# Designing a minibinder against a putative ArsR family regulator

The target is a putative ArsR family transcriptional regulator from Pseudomonadota, and the sequence used may be just one domain of it. The binding site takes in its N-terminal helical region, where nonpolar side chains lie beside polar and charged ones, and some nearby loops.

Target sequence: MTVQLLGSIRQLFGEAGLDKLIDQRSVETRANYLAALKPMKGLKARLTKLAEIRSAEGYMAELQKDGRDWLLLENHCPICAAARTCQGFCRAELQLFAEIVGDEGVIVREEHVLAGARRCAYRITPAAK

Starting binder, 76 residues: SARFIRQLENIIRKLERLLSEATDFFDRAEIRMIIDILKTMVNAVKKGVDFSEESKNEFIRIVRRMLRELRRIVHN

Predicted structure:
Amino acid sequence: MTVQLLGSIRQLFGEAGLDKLIDQRSVETRANYLAALKPMKGLKARLTKLAEIRSAEGYMAELQKDGRDWLLLENHCPICAAARTCQGFCRAELQLFAEIVGDEGVIVREEHVLAGARRCAYRITPAAK
Amino acid sequence: SARFIRQLENIIRKLERLLSEATDFFDRAEIRMIIDILKTMVNAVKKGVDFSEESKNEFIRIVRRMLRELRRIVHN
């Protein structure tokens, strides 16, 4: 259904209309996430809260420790089937997570469903103290 | 644009009720994403993004069809 909905938006409102909606959603998501994360002190607390928010949105997110790194795992993606045609969602997601990590670390997308992985995985390497 | 907003808000309320009835994890995740996209559309239109009446009418027809299909899936 989500694939069909996004395809319909592109067909009826054009690429520009779809891009405006992706941008508007990104602005709204950023505002909501940053507000929810504002009281969280430190990288671990923010990543823990982020995983809770993502799970509530249907991503089946979990946070794991791997050595000095954090792994944010998203075991389901509600938009995965549509993401090849709407890569703006994936770009906006990584950009937001990088902003949440900020100067406290480096984040990379280590596994990606669009690249054939069974899930999306983000690796967060904390910055040196 | 007021009519389009009211139509979308009505569909959103019906989807929110359907979400409360759904038990399958993947059904719930898809319904939530559809609700989120429709809410984003409402907010964009409220902020002055404009679309043709023909495109808006066709979009409402498509989304109503999706609501019917989601109801069949959830109540199956």
């Amino acid at each position: 259904m989500t694939v069909q909905l996004l395809g319909s938006i592109r067909q009826l409102f054009g690429e520009a209309g779809l891009d405006k909606l992706i941008d508007q959603r990104s602005v709204e998501t950023r505002a909501n996430y940053l507000a929810a994360l504002k009281p969280m002190k430190g990288l671990k607390a923010r990543l823990t809260k982020l995983a809770e928010i993502r799970s509530a949105e249907g991503y089946m997110a979990e946070l794991q420790k791997d050595g000095r790194d954090w792994l944010l795992l998203e075991n389901h993606c509600p938009i995965c089937a549509a993401a090849r045609t709407c890569q703006g969602f994936c770009r906006a997601e990584l950009q937001l997570f990088a902003e949440i990590v900020g100067d406290e670390g480096v984040i990379v997308r280590e596994e990606h469903v669009l690249a054939g992985a069974r899930r999306c995985a983000y690796r967060i390497t904390p910055a040196a103290k | 644009s007021a009519r389009f907003i009211r139509q979308l808000e009505n569909i959103i309320r019906k989807l929110e009720r359907l979400l409360s009835e759904a038990t399958d994890f993947f059904d719930r995740a898809e319904i939530r994403m559809i609700i989120d996209i429709l809410k984003t559309m409402v907010n964009a239109v409220k902020k002055g993004v404009d679309f043709s009446e023909e495109s808006k009418n066709e979009f409402i027809r498509i989304v109503r069809r999706m609501l019917r299909e989601l109801r069949r899936i959830v109540h199956n």

Every structure and binding change here is computed by a model of the interface, and none is measured. Each step mutates the running best, which at first is the starting binder. Residues belong to the binder unless marked as the target's.

## The target's N-terminus and neighboring loops

What is the predicted effect of I34E+E69L on binding? I34, in the binder's helix 2, rests against target M1 and L5, and E69, in helix 3, meets target M1.

None. E34 keeps both contacts and hydrogen-bonds to the backbone of target T2, while L69 still meets target M1. The new bond may offset the cost of a charge beside nonpolar residues. The starting binder stays.

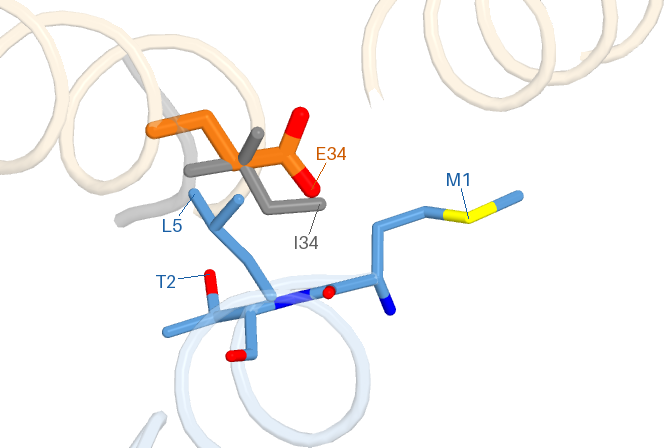
I34E beside target M1, T2 and L5, with the old side chain gray, the new one orange and target residues blue. Each close-up shows one of several predicted models, with close polar atoms joined by dashes; the description keeps to bonds found in a majority of the models.

What does the model predict for F25P+A29E+M66W? F25 lies against target G58 and M60, A29 grazes target G58 and P78, and M66 contacts target M1, Q4 and L5.

Probably far weaker engagement. The model cannot place this binder reliably, so there are no contacts to interpret. Proline may disturb helix 2, and glutamate or tryptophan may crowd the interface. The variant is dropped.

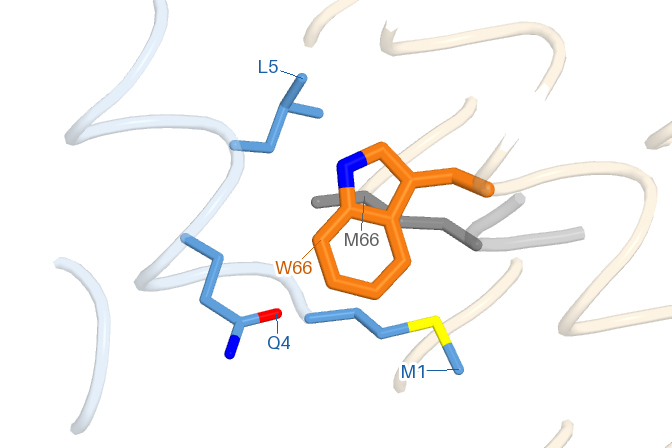
M66W with target M1, Q4 and L5.

## The target's first helix and the surface beside it

Would I37G+I62V bind any differently from the running best? I37 sits against target L5 and L6, and I62 against target S8.

Yes, more weakly, by prediction. G37 only brushes target L5, and V62 hardly reaches target S8. I34 and L38 also lose target L5, and M41 loses target I9. Glycine probably leaves a cavity and loosens the helix, though valine may contribute. Neither is kept.

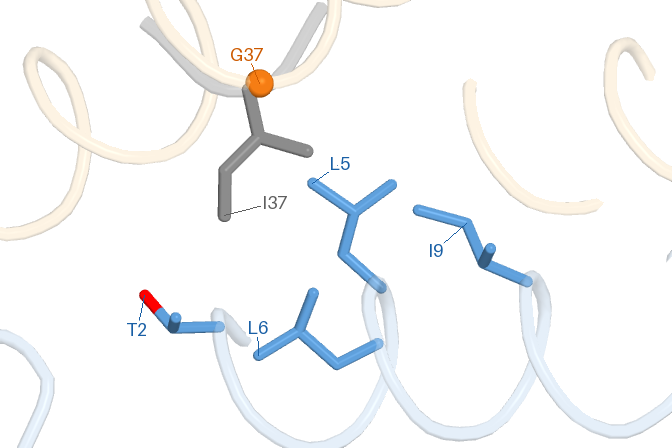
I37G with target T2, L5, L6 and I9.

True or false: does D36S+M41L+K56M strengthen predicted binding? D36 has no consistent partner, M41 contacts target I9, F13 and L21, and K56 skims target F13.

True, predicted binding improves, and this becomes the running best. S36 hydrogen-bonds to target R25. L41 only brushes target F13 and L21, and M56 still skims target F13. Elsewhere, V49 reaches target K20 and F59 reaches target S8. The new bond or a slight resettling may help, but no mutation is tested alone.

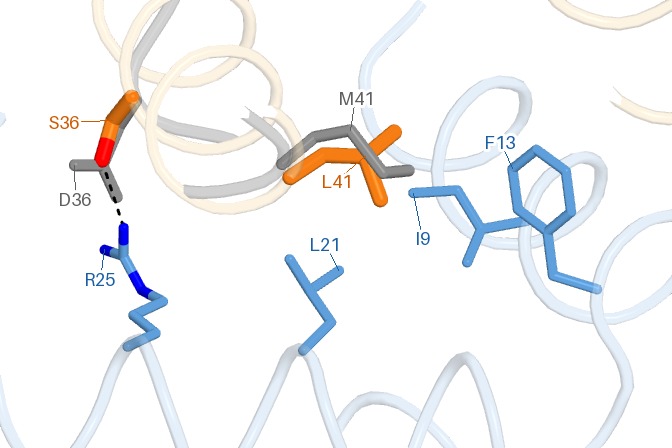
M41L and D36S with target I9, F13, L21 and R25.

Does E30R+E69D hurt or help? E30 hydrogen-bonds to the backbone of target M1 and T2, and both E30 and E69 touch the methionine.

It hurts predicted binding and is discarded. R30 still touches target M1 but loses the hydrogen bonds, and the shorter D69 scarcely reaches it. A carboxylate can accept bonds from the exposed backbone amides at the start of a helix, whereas arginine cannot, which may explain the decline.

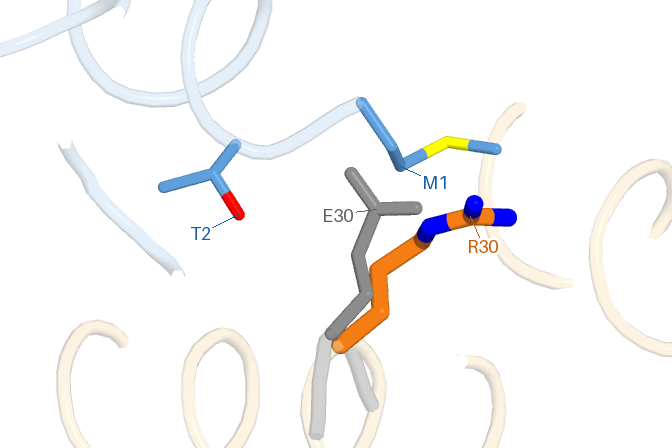
E30R with target M1 and T2.

What verdict describes the predicted effect of I34F+I37V? I34 contacts target M1 and L5, and I37 now spans target L5, L6 and L21.

Decline. F34 keeps its partners, but V37 holds only target L5, which L38 no longer touches. Valine may be too short to bridge the leucines, or the aromatic ring may push the helix away. Both isoleucines stay.

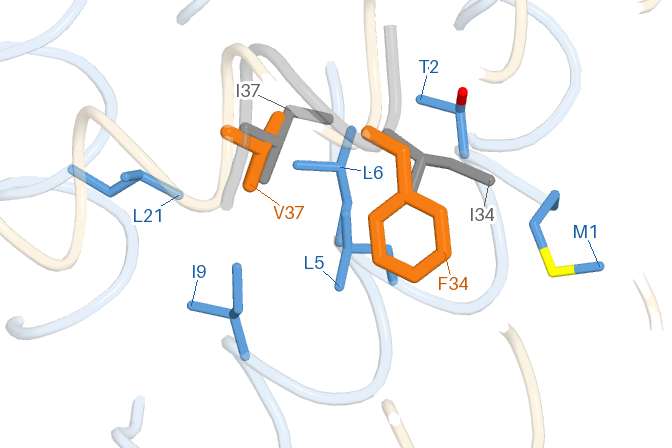
I37V and I34F with target M1, T2, L5, L6, I9 and L21.

What should A29P+I37T+F51L do to engagement? A29 lies against target G58, I37 against the same leucines, and the loop residue F51 against target F13.

Probably weaken it greatly, so the variant is set aside. P29 and L51 keep their partners, T37 retains only target L5, and V49 loses target K20. A smaller residue at 37 again accompanies a predicted loss, and proline may add strain to helix 2.

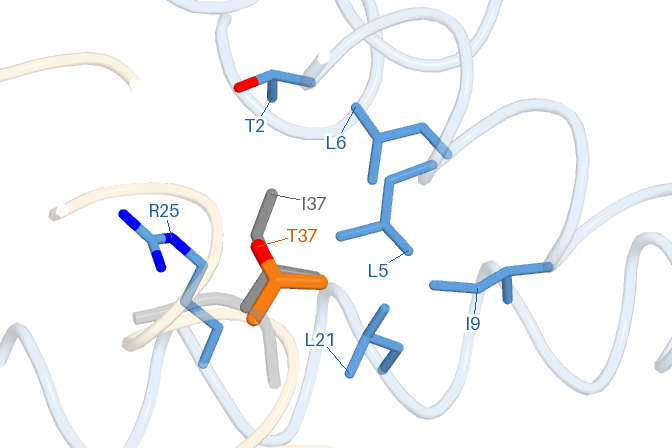
I37T with target T2, L5, L6, I9, L21 and R25.

## Helix 3 and the far end of helix 2

Would M56T+I62D change how well the running best binds? M56 skims target F13, and I62 contacts target S8.

No, predicted binding is essentially the same, and the running best stands. D62 hydrogen-bonds to target S8, and T56 grazes target L12. However, S55 loses its contact and backbone bond with target L12, and V49 loses target K20. Gains and losses may cancel.

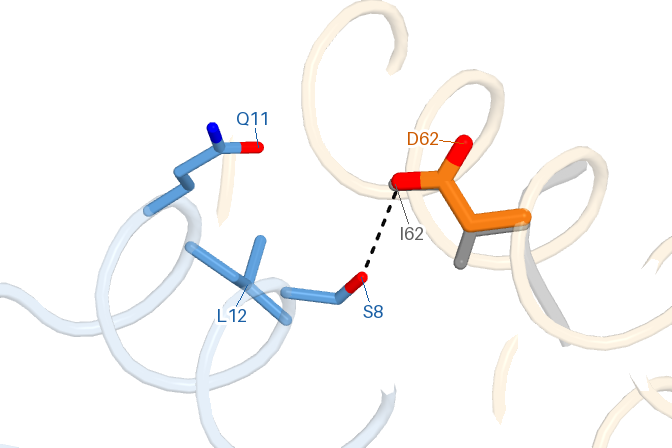
I62D with target S8, Q11 and L12.

Is it true or false that E58R+E69F strengthens binding? E58 leans on target L12, and E69 on target M1.

False; predicted binding is essentially unchanged, and neither is adopted. R58 and F69 keep the same partners. Tolerance of a reversed charge and an aromatic ring suggests that these positions lie at a forgiving edge.

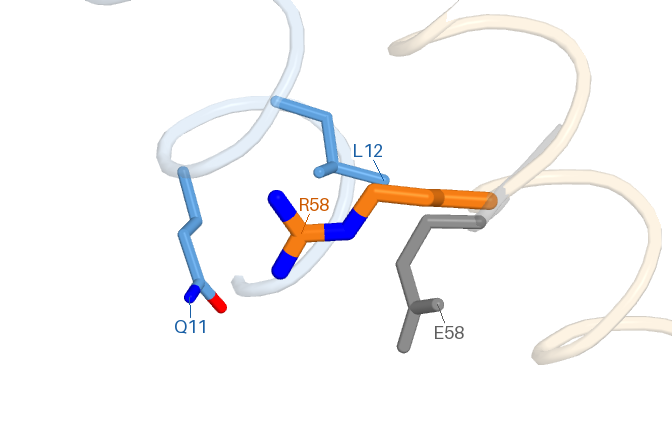
E58R with target Q11 and L12.

Does A44L+M66I help or hurt? A44 makes no lasting contact, and M66 touches target M1 and L5.

It helps, according to the model, and both are carried forward. L44 reaches target K20, L21 and Q24, I66 adds target Q4 to the earlier partners, and L41 settles against target F13. Leucine plausibly fills space that alanine left empty, though isoleucine may share the credit.

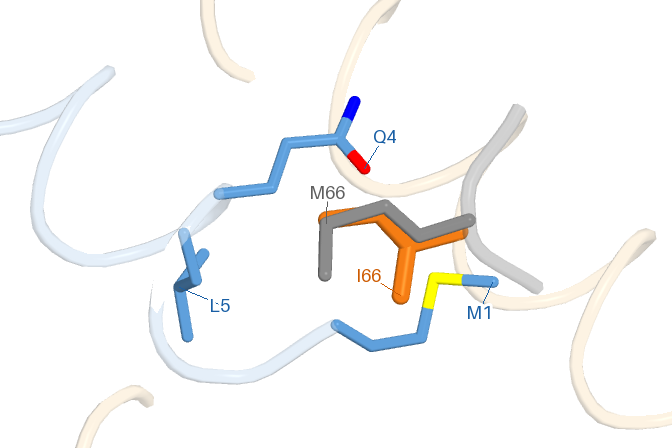
M66I with target M1, Q4 and L5.

## Around target Q24, R25 and E28

What is expected of I34L+T40Y+S55Y? I34 contacts target M1 and L5. T40 nestles against target L21, Q24 and R25 and hydrogen-bonds to target E28. S55 touches target L12 and F13, bonding to the leucine's backbone.

Decline, and a large one in the model. L34 adds target T2, but both tyrosines lose the hydrogen bonds of their predecessors, Y55 loses target F13, and S36 loses its bond to target R25. Bulky rings probably fit poorly where small hydroxyl side chains sat. The variant is dropped.

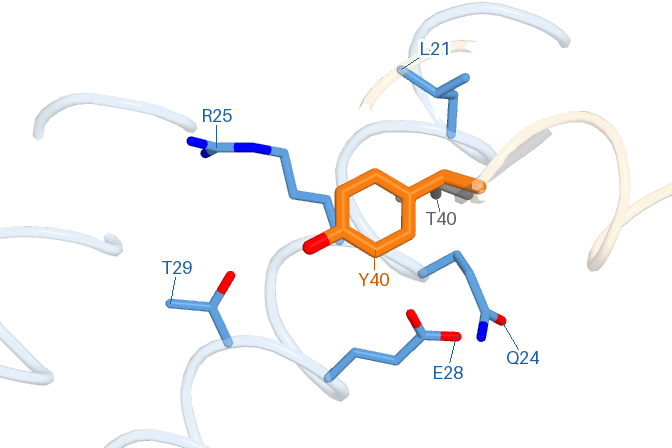
T40Y with target L21, Q24, R25, E28 and T29.

What is the prediction for N43K+E58L? N43 hydrogen-bonds to target E28, and E58 touches target L12.

Probably no change in engagement, so the running best stays. K43 forms a salt bridge with target E28, and L58 still touches target L12. A salt bridge exposed to water may be worth little more than the hydrogen bond it replaces.

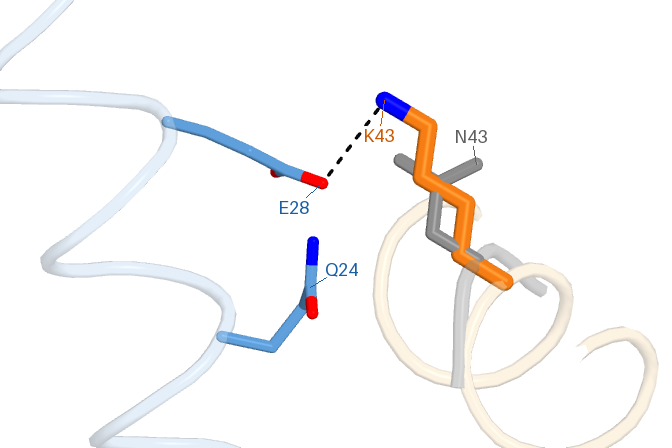
N43K with target Q24 and E28.

Would T40K+E58H make a difference to binding? T40 contacts target L21, Q24 and R25 and bonds to target E28, while E58 meets target L12.

Yes, predicted binding is far weaker, and both are rejected. K40 makes a salt bridge with target E28 but loses target L21. N43 loses its bond to target E28, and R32 its bond to the backbone of target A56. H58 keeps its partner, and that position has tolerated other changes, so lysine in threonine's snug place is the likelier cause.

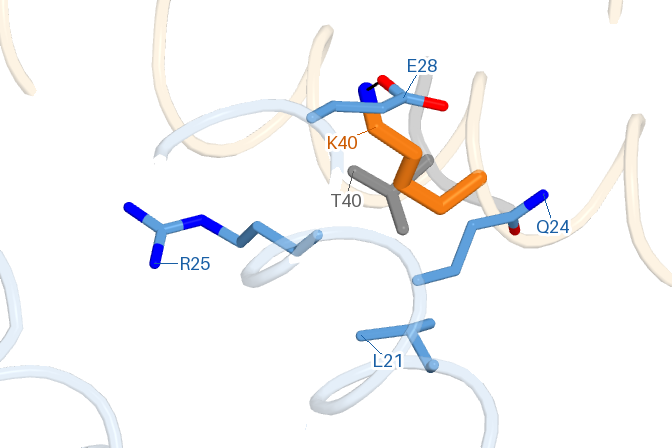
T40K with target L21, Q24, R25 and E28.

## The loop-facing patch and the nonpolar center

True or false: does F26Y+R32I improve binding? F26 lies against target M60 and H76. R32 touches target E57 and hydrogen-bonds to the backbone of target A56.

True, the model favors it, and it becomes the running best. Y26 keeps the same partners, while I32 touches target E57 without the hydrogen bond. The contacts do not explain the gain, and the two mutations cannot be separated.

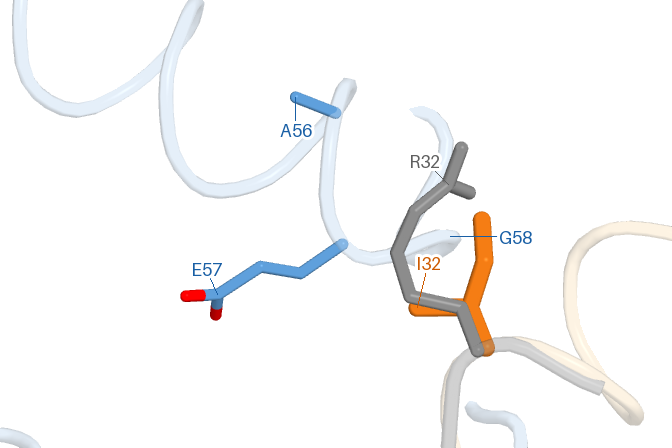
R32I with target A56, E57 and G58.

Does N43R+I66Y+E69F hurt or help? N43 bonds to target E28, I66 contacts target M1 and L5, and E69 touches target M1.

It hurts in the prediction and is not kept. Yet R43 forms a salt bridge with target E28, Y66 adds hydrogen bonds to target S8 and the backbone of target Q4, and F69 keeps its partner. The contacts leave the loss unexplained, although two rings near target M1 may be too bulky.

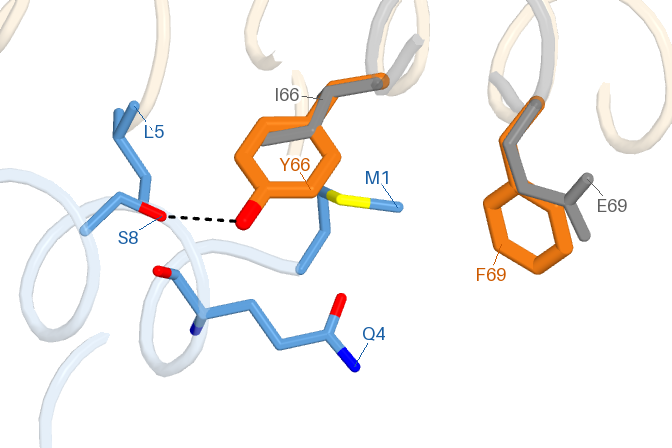
I66Y and E69F with target M1, Q4, L5 and S8.

Which word sums up the predicted effect of A29E+L44F+I62A? A29 meets target G58, L44 contacts target K20, L21 and Q24, and I62 touches target S8.

Decline, by a wide margin, so the running best stands. E29 only grazes target E57, F44 trades target L21 for F13, and A62 scarcely reaches target S8. F25 loses target M60 and H76, and I32 loses target E57. Glutamate beside another acid may displace this end of helix 2, though any of the mutations could contribute.

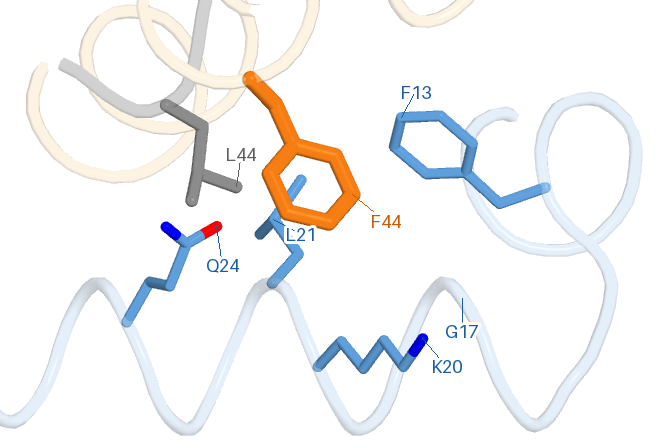
L44F with target F13, G17, K20, L21 and Q24.

What does the model expect from A29S+I32M? A29 rests against target G58, and I32 against target E57.

Probably no change in engagement, and neither is adopted. S29 hydrogen-bonds to target H76 and the backbone of target G58, while M32 only skims target A56, E57 and G58. Serine seems small enough to fit, but its bonds may merely replace those with water or offset looser contact at 32.

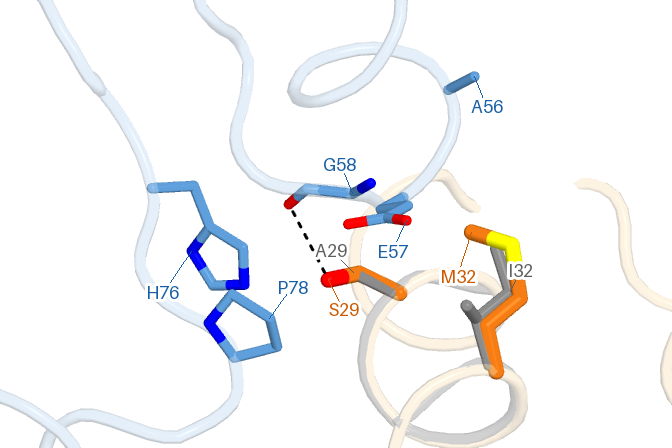
A29S and I32M with target A56, E57, G58, H76 and P78.

Would I32M+L41R+F59L bind differently from the running best? I32 touches target E57, L41 touches target F13, and F59 spreads across target L5, S8, I9, L12 and F13.

Yes, far more weakly in the model, which finds no dependable binding arrangement. I32M was tolerated alongside A29S, so suspicion falls on burying arginine at 41, shrinking the ring at 59, or both. The variant is discarded.

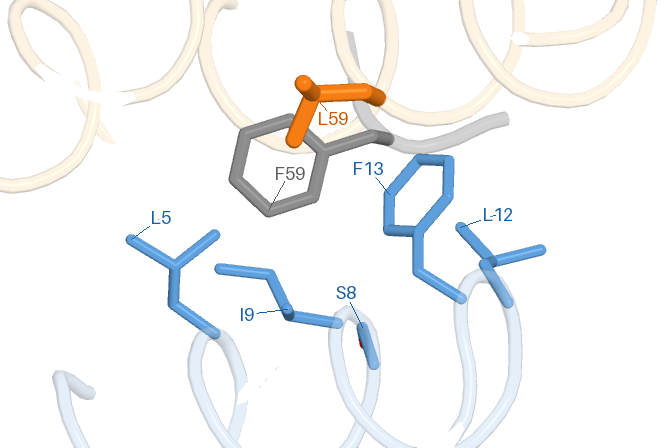
F59L with target L5, S8, I9, L12 and F13.

## What this target wants from a binder

The best design overall carries D36S+M41L+K56M, A44L+M66I and F26Y+R32I. It is predicted to bind far better than the starting binder, with a confidently modelled interface.

Final binder: SARFIRQLENIIRKLERLLSEATDFYDRAEIIMIISILKTLVNLVKKGVDFSEESMNEFIRIVRRILRELRRIVHN

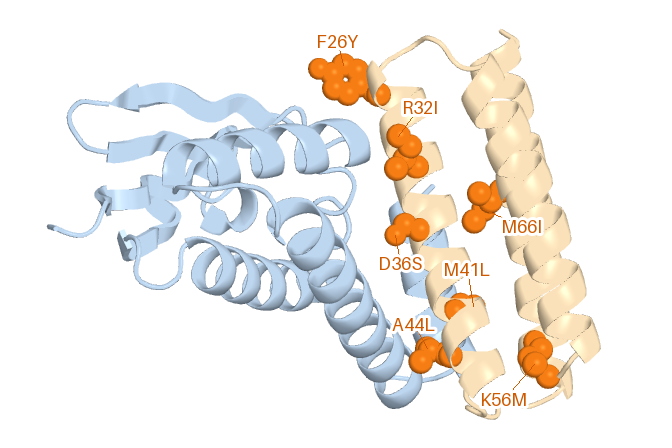
The whole final complex, with the target pale blue, the binder pale orange and side chains that differ from the start as orange spheres.

The predictions favor a nonpolar center over target L5, L6, I9, L12, F13 and L21, supplied by I34, I37, L38, L41, L44, F51 and F59. They favor isoleucine at 37, a compact aliphatic residue at 66 beside target M1, and aromatics at 25 and 26 against target M60 and H76.

Around that center, they favor well-placed polar groups: E30 at the target's N-terminal backbone, T40 and N43 at target E28, and S55 at the backbone of target L12. Position 29 seems to need a small residue such as alanine or serine, while 58 and 69 accept more variety.

Because mutations came in groups, these preferences are inferences. The predictions argue against proline in helix 2, glutamate at 29, smaller residues at 37, large ones at 40 or 55, aromatics at 66, and positive charge at 30 or 41. An added hydrogen bond or salt bridge does not reliably improve predicted binding.